The target is a DUF952-domain-containing protein from a fungus classed as Agaricomycetes incertae sedis. Its site is mostly loop, rich in prolines and aromatic residues, with helical segments on either side.

Target sequence: MTSLLSVSLRLVARTAHWQSRYSIVPAAKKTLYSKVMATPSVLPNYVYKILPNTSVYQGTPIPVPADWPFPQTEVDAKDGFVHMSTAAQLEGTLNRFFGTDQTVQLLKIDYARLSAFKIVKWEKASDGQLFPHLYATLDGEYVRDLNVVPKESGWGHAVKLLVEQGWIELDE

Starting binder, a nanobody (VHH): QLQLVESGGGLVQAGGSLRLSCTASGSTDLMGWFRQGPGKEREFVAYILLSSGKTYYADSVKGRFTISRDNAKNTLYLQMNSLKSEDTAVYYCAAGTKSGGGIWVWGKGTRVTVSS

Numbering is sequential along each chain rather than by an antibody scheme. All structures and binding effects here are computed, not measured.

At the outset, binder Leu30, Tyr47, Leu49 and Tyr56 gather around the target's Asp67, Trp68 and Pro69, while binder Phe34, Trp104 and Trp106 meet target Val56. Each trial alters the running best, initially this starting binder.

Trial 1 makes L49F, replacing a leucine that rests against target Asp67 and Pro69. The change is predicted to be strongly deleterious. No reliable binding arrangement emerges, perhaps because the rigid ring fits poorly where the leucine sat.

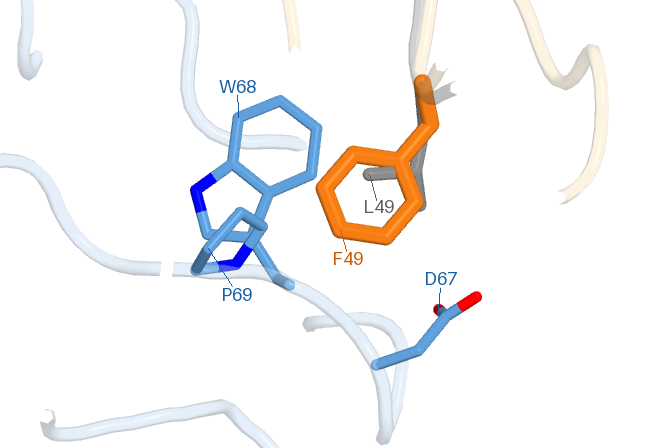
L49F overlaid on the earlier pose, with the old side chain gray, the new one orange and target Asp67, Trp68 and Pro69 blue. Throughout, dashed lines are the polar contacts of just the one model drawn; only those that persist from model to model count as bonds in the text.

Trial 2 pairs S51K with I103L. Binder Ser51 hydrogen-bonds to target Asp67, and Ile103 grazes target Gln72. Predicted affinity holds about level, and neither change is kept. Lys51 contacts the same aspartate with a backbone hydrogen bond, Leu103 stays peripheral, and binder Gly102 loses its backbone bond to target Gln72. A positive charge beside the aspartate brings no evident advantage.

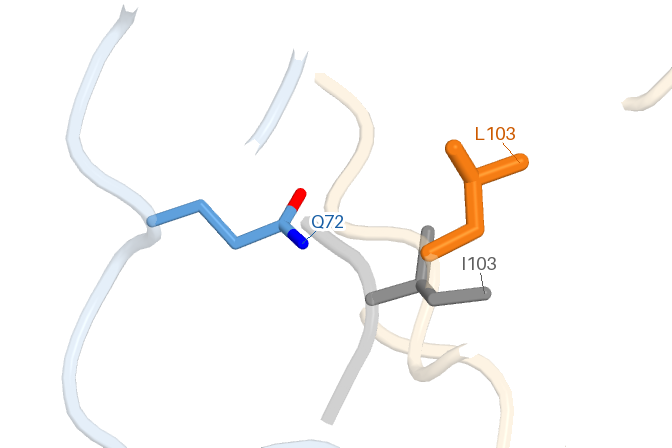
I103L beside target Gln72, with the old binder overlaid on the new pose.

Trial 3 combines G101N and W104Q. Binder Gly101 skims target Gln72 and Thr137, while Trp104 lies against target Val56 and Pro71. The modelled interaction gets much weaker. The binder cannot be placed with confidence, plausibly because polar glutamine is a poor substitute for a ring on that nonpolar patch, though the changes are not separated here.

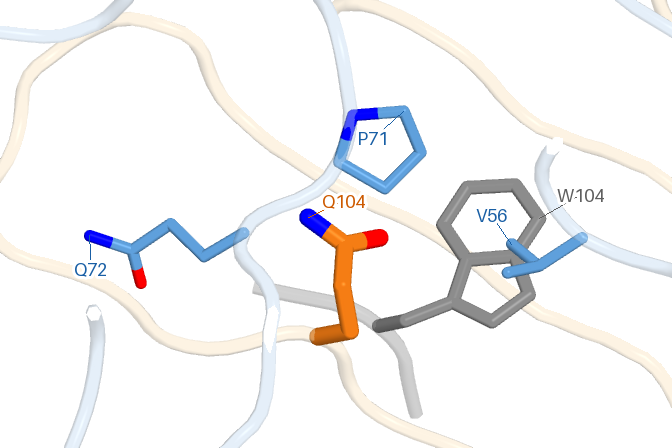
W104Q with target Val56, Pro71 and Gln72.

Trial 4 introduces L30V and T97S. Binder Leu30 contacts target Trp68 and Pro69; Thr97 has no steady partner. Predicted affinity decreases sharply. Val30 retains only the proline, Ser97 brushes target Thr137, and binder Lys98 and Trp106 lose contacts. Valine may be too short to reach the tryptophan.

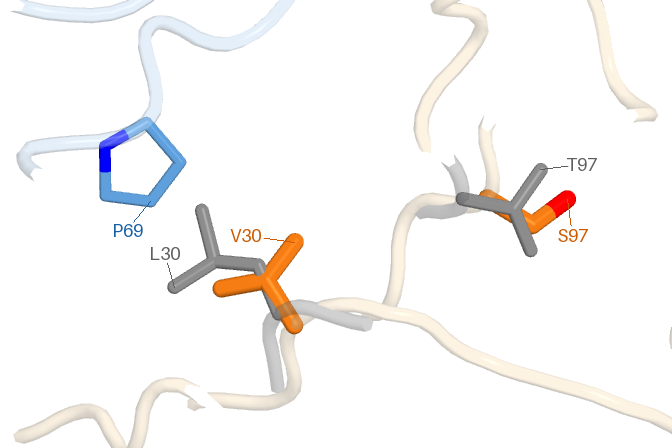
L30V and T97S with target Pro69, the old binder overlaid on the new pose.

Trial 5 tests T28V, at a binder position without lasting target contact. The change is predicted to be beneficial and enters the running best. Val28 also stays off the target, but the pose shifts. Binder Met31 reaches target Pro69, Phe34 moves from target Ser55 to Pro71, and Glu41 hydrogen-bonds to the target's Ser55 backbone, while binder Leu30 and Phe44 lose contacts. Any effect of the valine is presumably indirect.

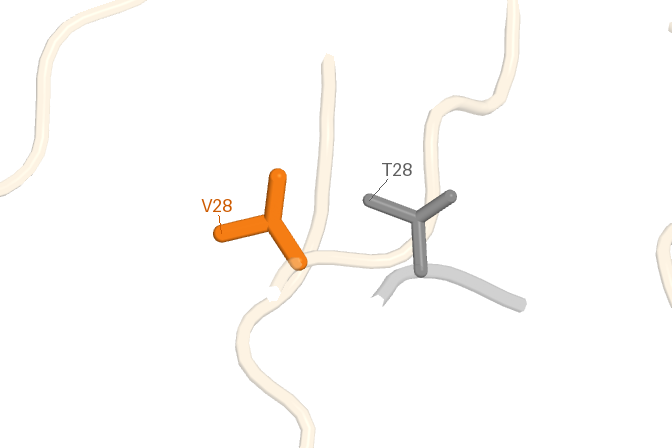
T28V, with the old binder overlaid on the new pose and no target residue close enough to draw.

Trial 6 makes S52K, where the serine hydrogen-bonds to target Asp67 through both backbone and side chain. The modelled interaction weakens greatly. Lys52 only grazes the aspartate, suggesting that a small, well-placed hydroxyl suits this spot better than a long side chain of opposite charge.

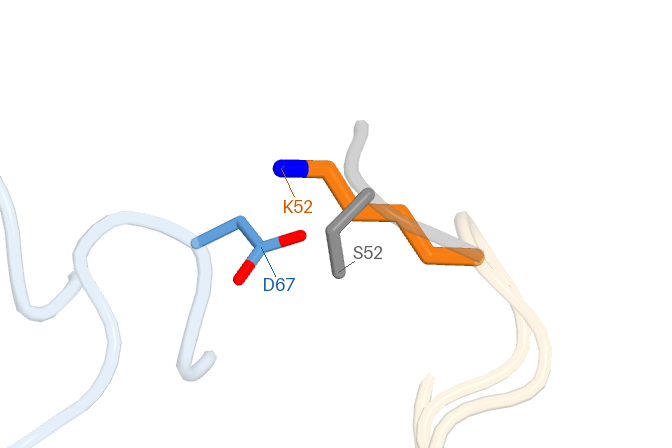
S52K beside target Asp67.

Trial 7 joins Y56L and W104Y. Binder Tyr56 covers target Pro61, Pro65 and Trp68, and Trp104 now lies along target Pro69 through Gln72, with a backbone hydrogen bond to the latter. The pair is predicted to be highly deleterious. No dependable pose remains. Prolines stack well against aromatic faces, so removing one ring or shrinking the other could be responsible.

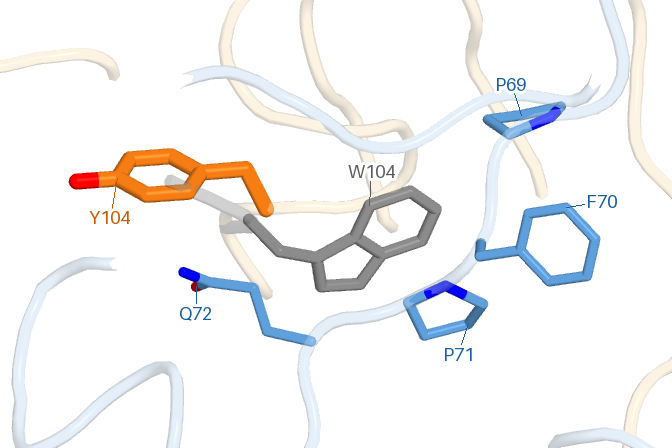
W104Y overlaid on the earlier pose, with target Pro69, Phe70, Pro71 and Gln72.

Trial 8 combines G102Y and W104F. Binder Gly102 has a backbone hydrogen bond to target Gln72, and Trp104 still lines the adjoining loop. Predicted affinity increases, and both changes are carried forward. Tyr102 settles against target Pro69, Pro71 and Thr137, and Phe104 against target Val56 and Pro71. The pose shifts again, restoring several starting contacts. The rings may share this nonpolar surface more effectively than tryptophan covers it alone, but neither can be credited separately.

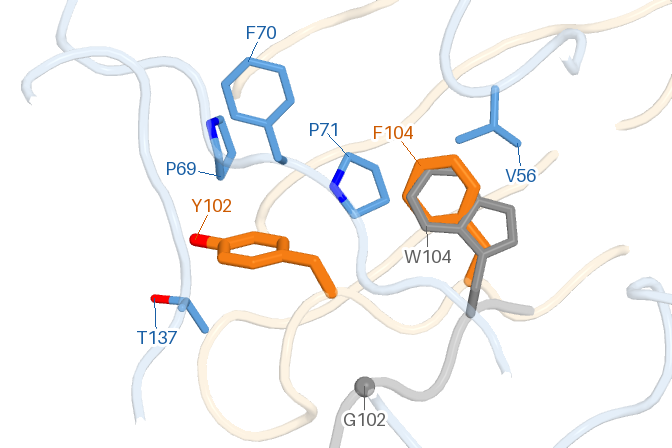
G102Y and W104F with target Val56, Pro69, Phe70, Pro71 and Thr137, the old binder overlaid on the new pose.

Trial 9 applies L49N to the leucine against target Asp67 and Pro69. The modelled interaction becomes far weaker. Asn49 hardly reaches either residue, and binder Leu30 loses target Trp68. Despite a new hydrogen bond from binder Tyr56 to the aspartate, the polar amide seems unable to replace leucine's hydrophobic fit.

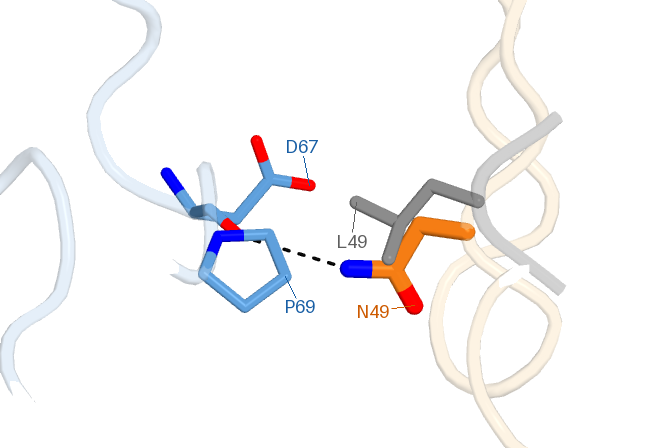
L49N with target Asp67 and Pro69.

Trial 10 makes Y56N and G101Y. Binder Tyr56 sits on target Pro61, Pro65 and Trp68, whereas Gly101 just brushes target Gln72 and Thr137. Predicted affinity falls steeply. The complex has no trustworthy pose. As in trial 7, losing the ring at binder position 56 is a likely cause, though again a second change clouds the inference.

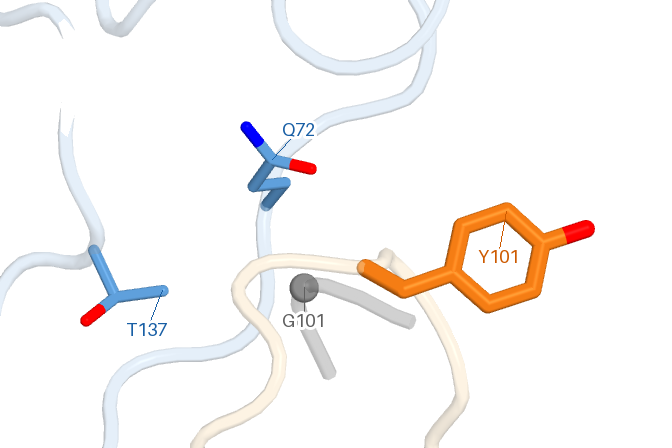
G101Y near target Gln72 and Thr137.

Trial 11 brings L50S and K54S. Binder Leu50 has no steady partner, and Lys54 lightly touches target Asp67. The pair is predicted to be neutral, so the running best stands. Neither serine engages the target, consistent with these side chains contributing little to the interface.

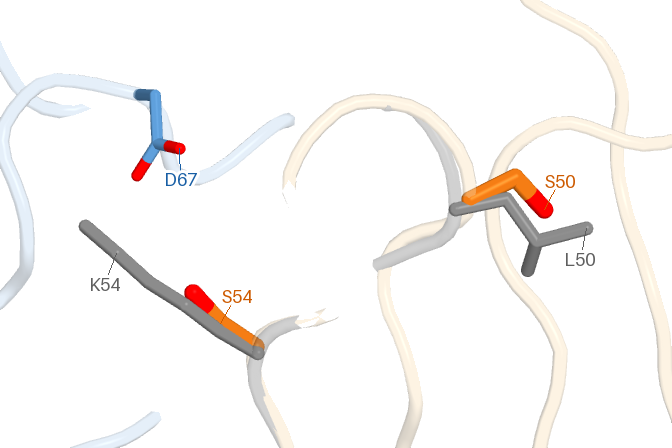
L50S and K54S with target Asp67.

Trial 12 tests Y47E. The tyrosine hydrogen-bonds to the backbone of target Val56 and leans on target Gly59 and Trp68. A large decrease in predicted affinity follows. The binder finds no convincing placement, probably because glutamate lacks both the ring and the hydroxyl donor, and brings charge to a largely nonpolar surface.

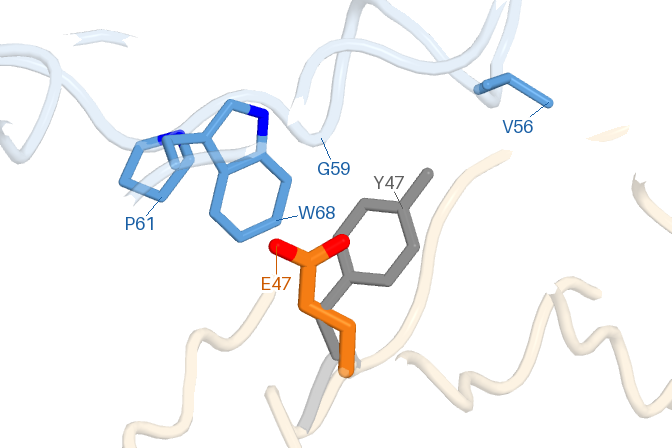
Y47E overlaid on the earlier pose, with target Val56, Gly59, Pro61 and Trp68.

Trial 13 repeats L49F on the current running best, where Leu49 still meets target Asp67 and Pro69. The change is predicted to be strongly deleterious. This time Phe49 keeps both contacts and adds target Trp68, so the contacts do not explain the loss. Touching more of the target need not mean fitting it better.

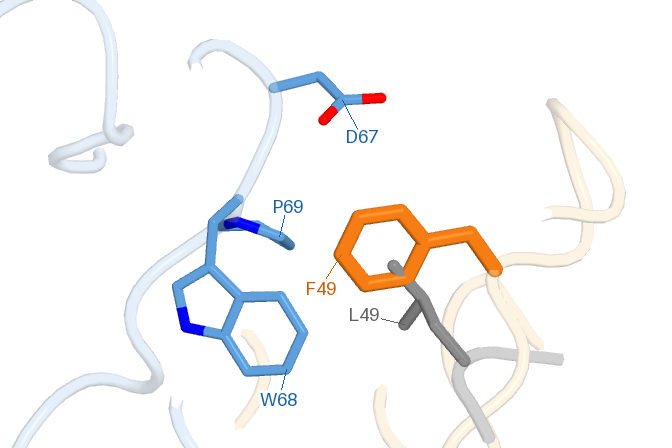
L49F with target Asp67, Trp68 and Pro69.

Trial 14 couples L30V with Y102I. Binder Leu30 touches target Trp68, and Tyr102 spans target Pro69, Pro71 and Thr137. The modelled interaction gets much weaker. In a shifted pose, Val30 meets target Pro69 instead, and Ile102 merely skims target Tyr135 and Ala136. Either smaller, beta-branched side chain could leave the loop poorly covered.

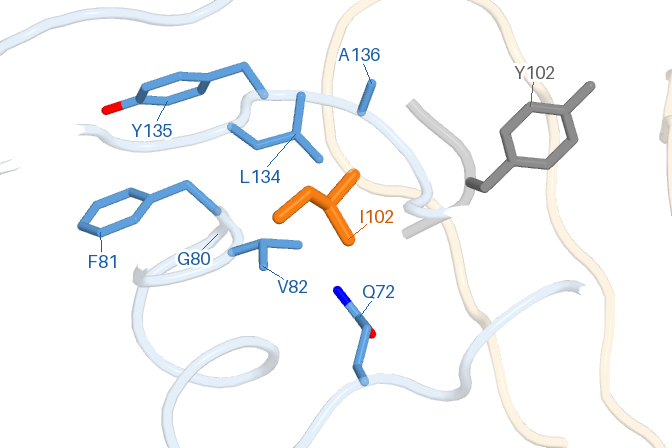
Y102I near target Gln72, Tyr135 and Ala136, with the old binder overlaid on the new pose.

Trial 15 introduces G96L and I103L. Binder Gly96 makes no steady contact, while Ile103 lies against target Gln72 and Ala77. The modelled interaction gets stronger, and this becomes the running best. Leu96 nestles against target Pro69 and Pro71, and Leu103 against target Glu74 and Ala77. Binder Tyr102 trades target Pro71 for Phe70, and binder Ser51 regains its hydrogen bond to target Asp67. Filling space beside the prolines is a plausible reason, though G96L is not tested alone.

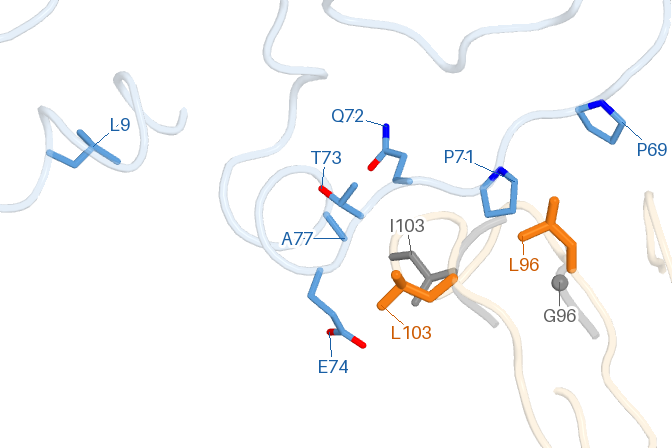
G96L and I103L with target Pro69, Pro71, Gln72, Glu74 and Ala77.

Trial 16 makes G101N alone, at a glycine grazing target Gln72 and Ala77. Predicted affinity is essentially unchanged, and the change is not kept. Asn101 rests on the alanine to no apparent benefit. Its tolerance here points toward W104Q as the problem in trial 3, although the surrounding design differs.

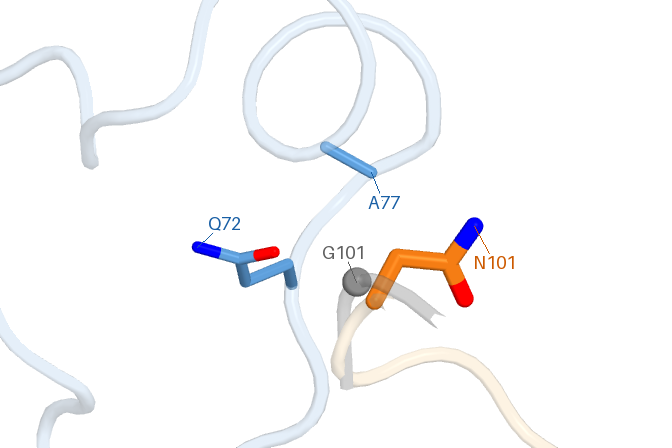
G101N with target Gln72 and Ala77.

Trial 17 tries D29W, where the aspartate contacts target Pro69. The change is predicted to be neutral and is left behind. Trp29 keeps that contact, while binder Tyr102 exchanges target Gln72 for Asp139 and binder Leu103 loses target Glu74 and Ala77. Gains and losses may cancel.

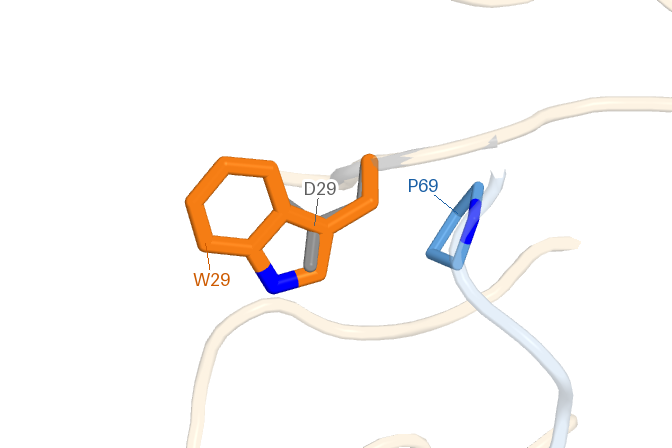
D29W beside target Pro69.

Trial 18 combines Y47D and L96N. Binder Tyr47 engages target Val56, Gly59 and Trp68, and Leu96 contacts target Pro69 and Pro71. Predicted affinity drops heavily. No reliable pose is found, and either short polar replacement could be to blame, since each removes nonpolar contact.

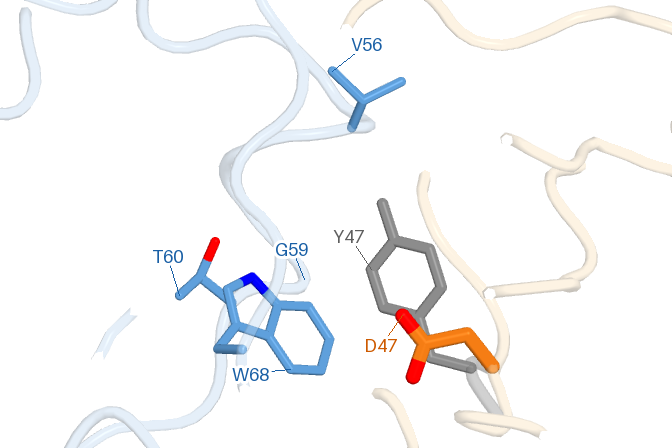
Y47D overlaid on the earlier pose, with target Val56, Gly59, Thr60 and Trp68.

The overall best is the design from trial 15, carrying T28V, G96L, G102Y, I103L and W104F. Its interface is modelled with confidence, and its predicted affinity is far above that of the starting binder.

Final sequence: QLQLVESGGGLVQAGGSLRLSCTASGSVDLMGWFRQGPGKEREFVAYILLSSGKTYYADSVKGRFTISRDNAKNTLYLQMNSLKSEDTAVYYCAALTKSGGYLFVWGKGTRVTVSS

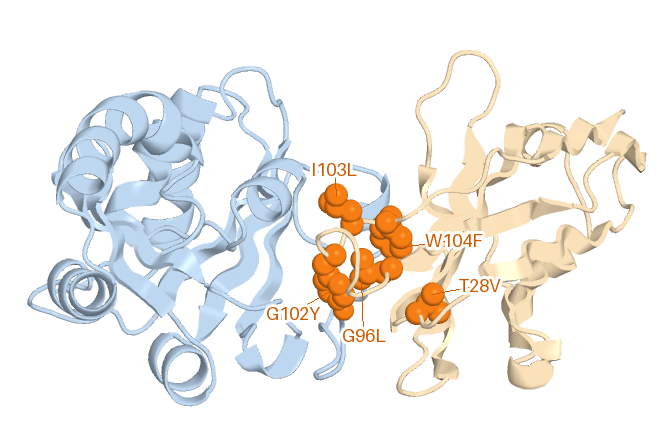
The whole final complex, with the target pale blue, the binder pale orange and side chains that differ from the start as orange spheres.

For this target, the predictions favor a binder that covers the loop from Trp68 to Pro71 with well-fitted nonpolar side chains. That means leucines at binder positions 30, 49 and 96, and tyrosines at 47, 56 and 102. Binder Phe104 bridges target Val56 and Pro71, with binder Phe34 and Trp106 also against that valine, and Leu103 reaches the target's helix at Glu74 and Ala77. Beside target Asp67, the predictions prefer serine to lysine at binder position 52, while 51 appears to accept either. Valine is favored at binder position 28 despite making no steady contact.

The clearest things to avoid in the binder are an acid at 47, phenylalanine or asparagine at 49, and lysine at 52. Evidence from paired changes also argues against shortening Leu30, removing the ring at 56, 102 or 104, or making 96 polar. Binder positions 29, 50 and 54 tolerate the changes tried, as 101 tolerates asparagine, but with no predicted gain.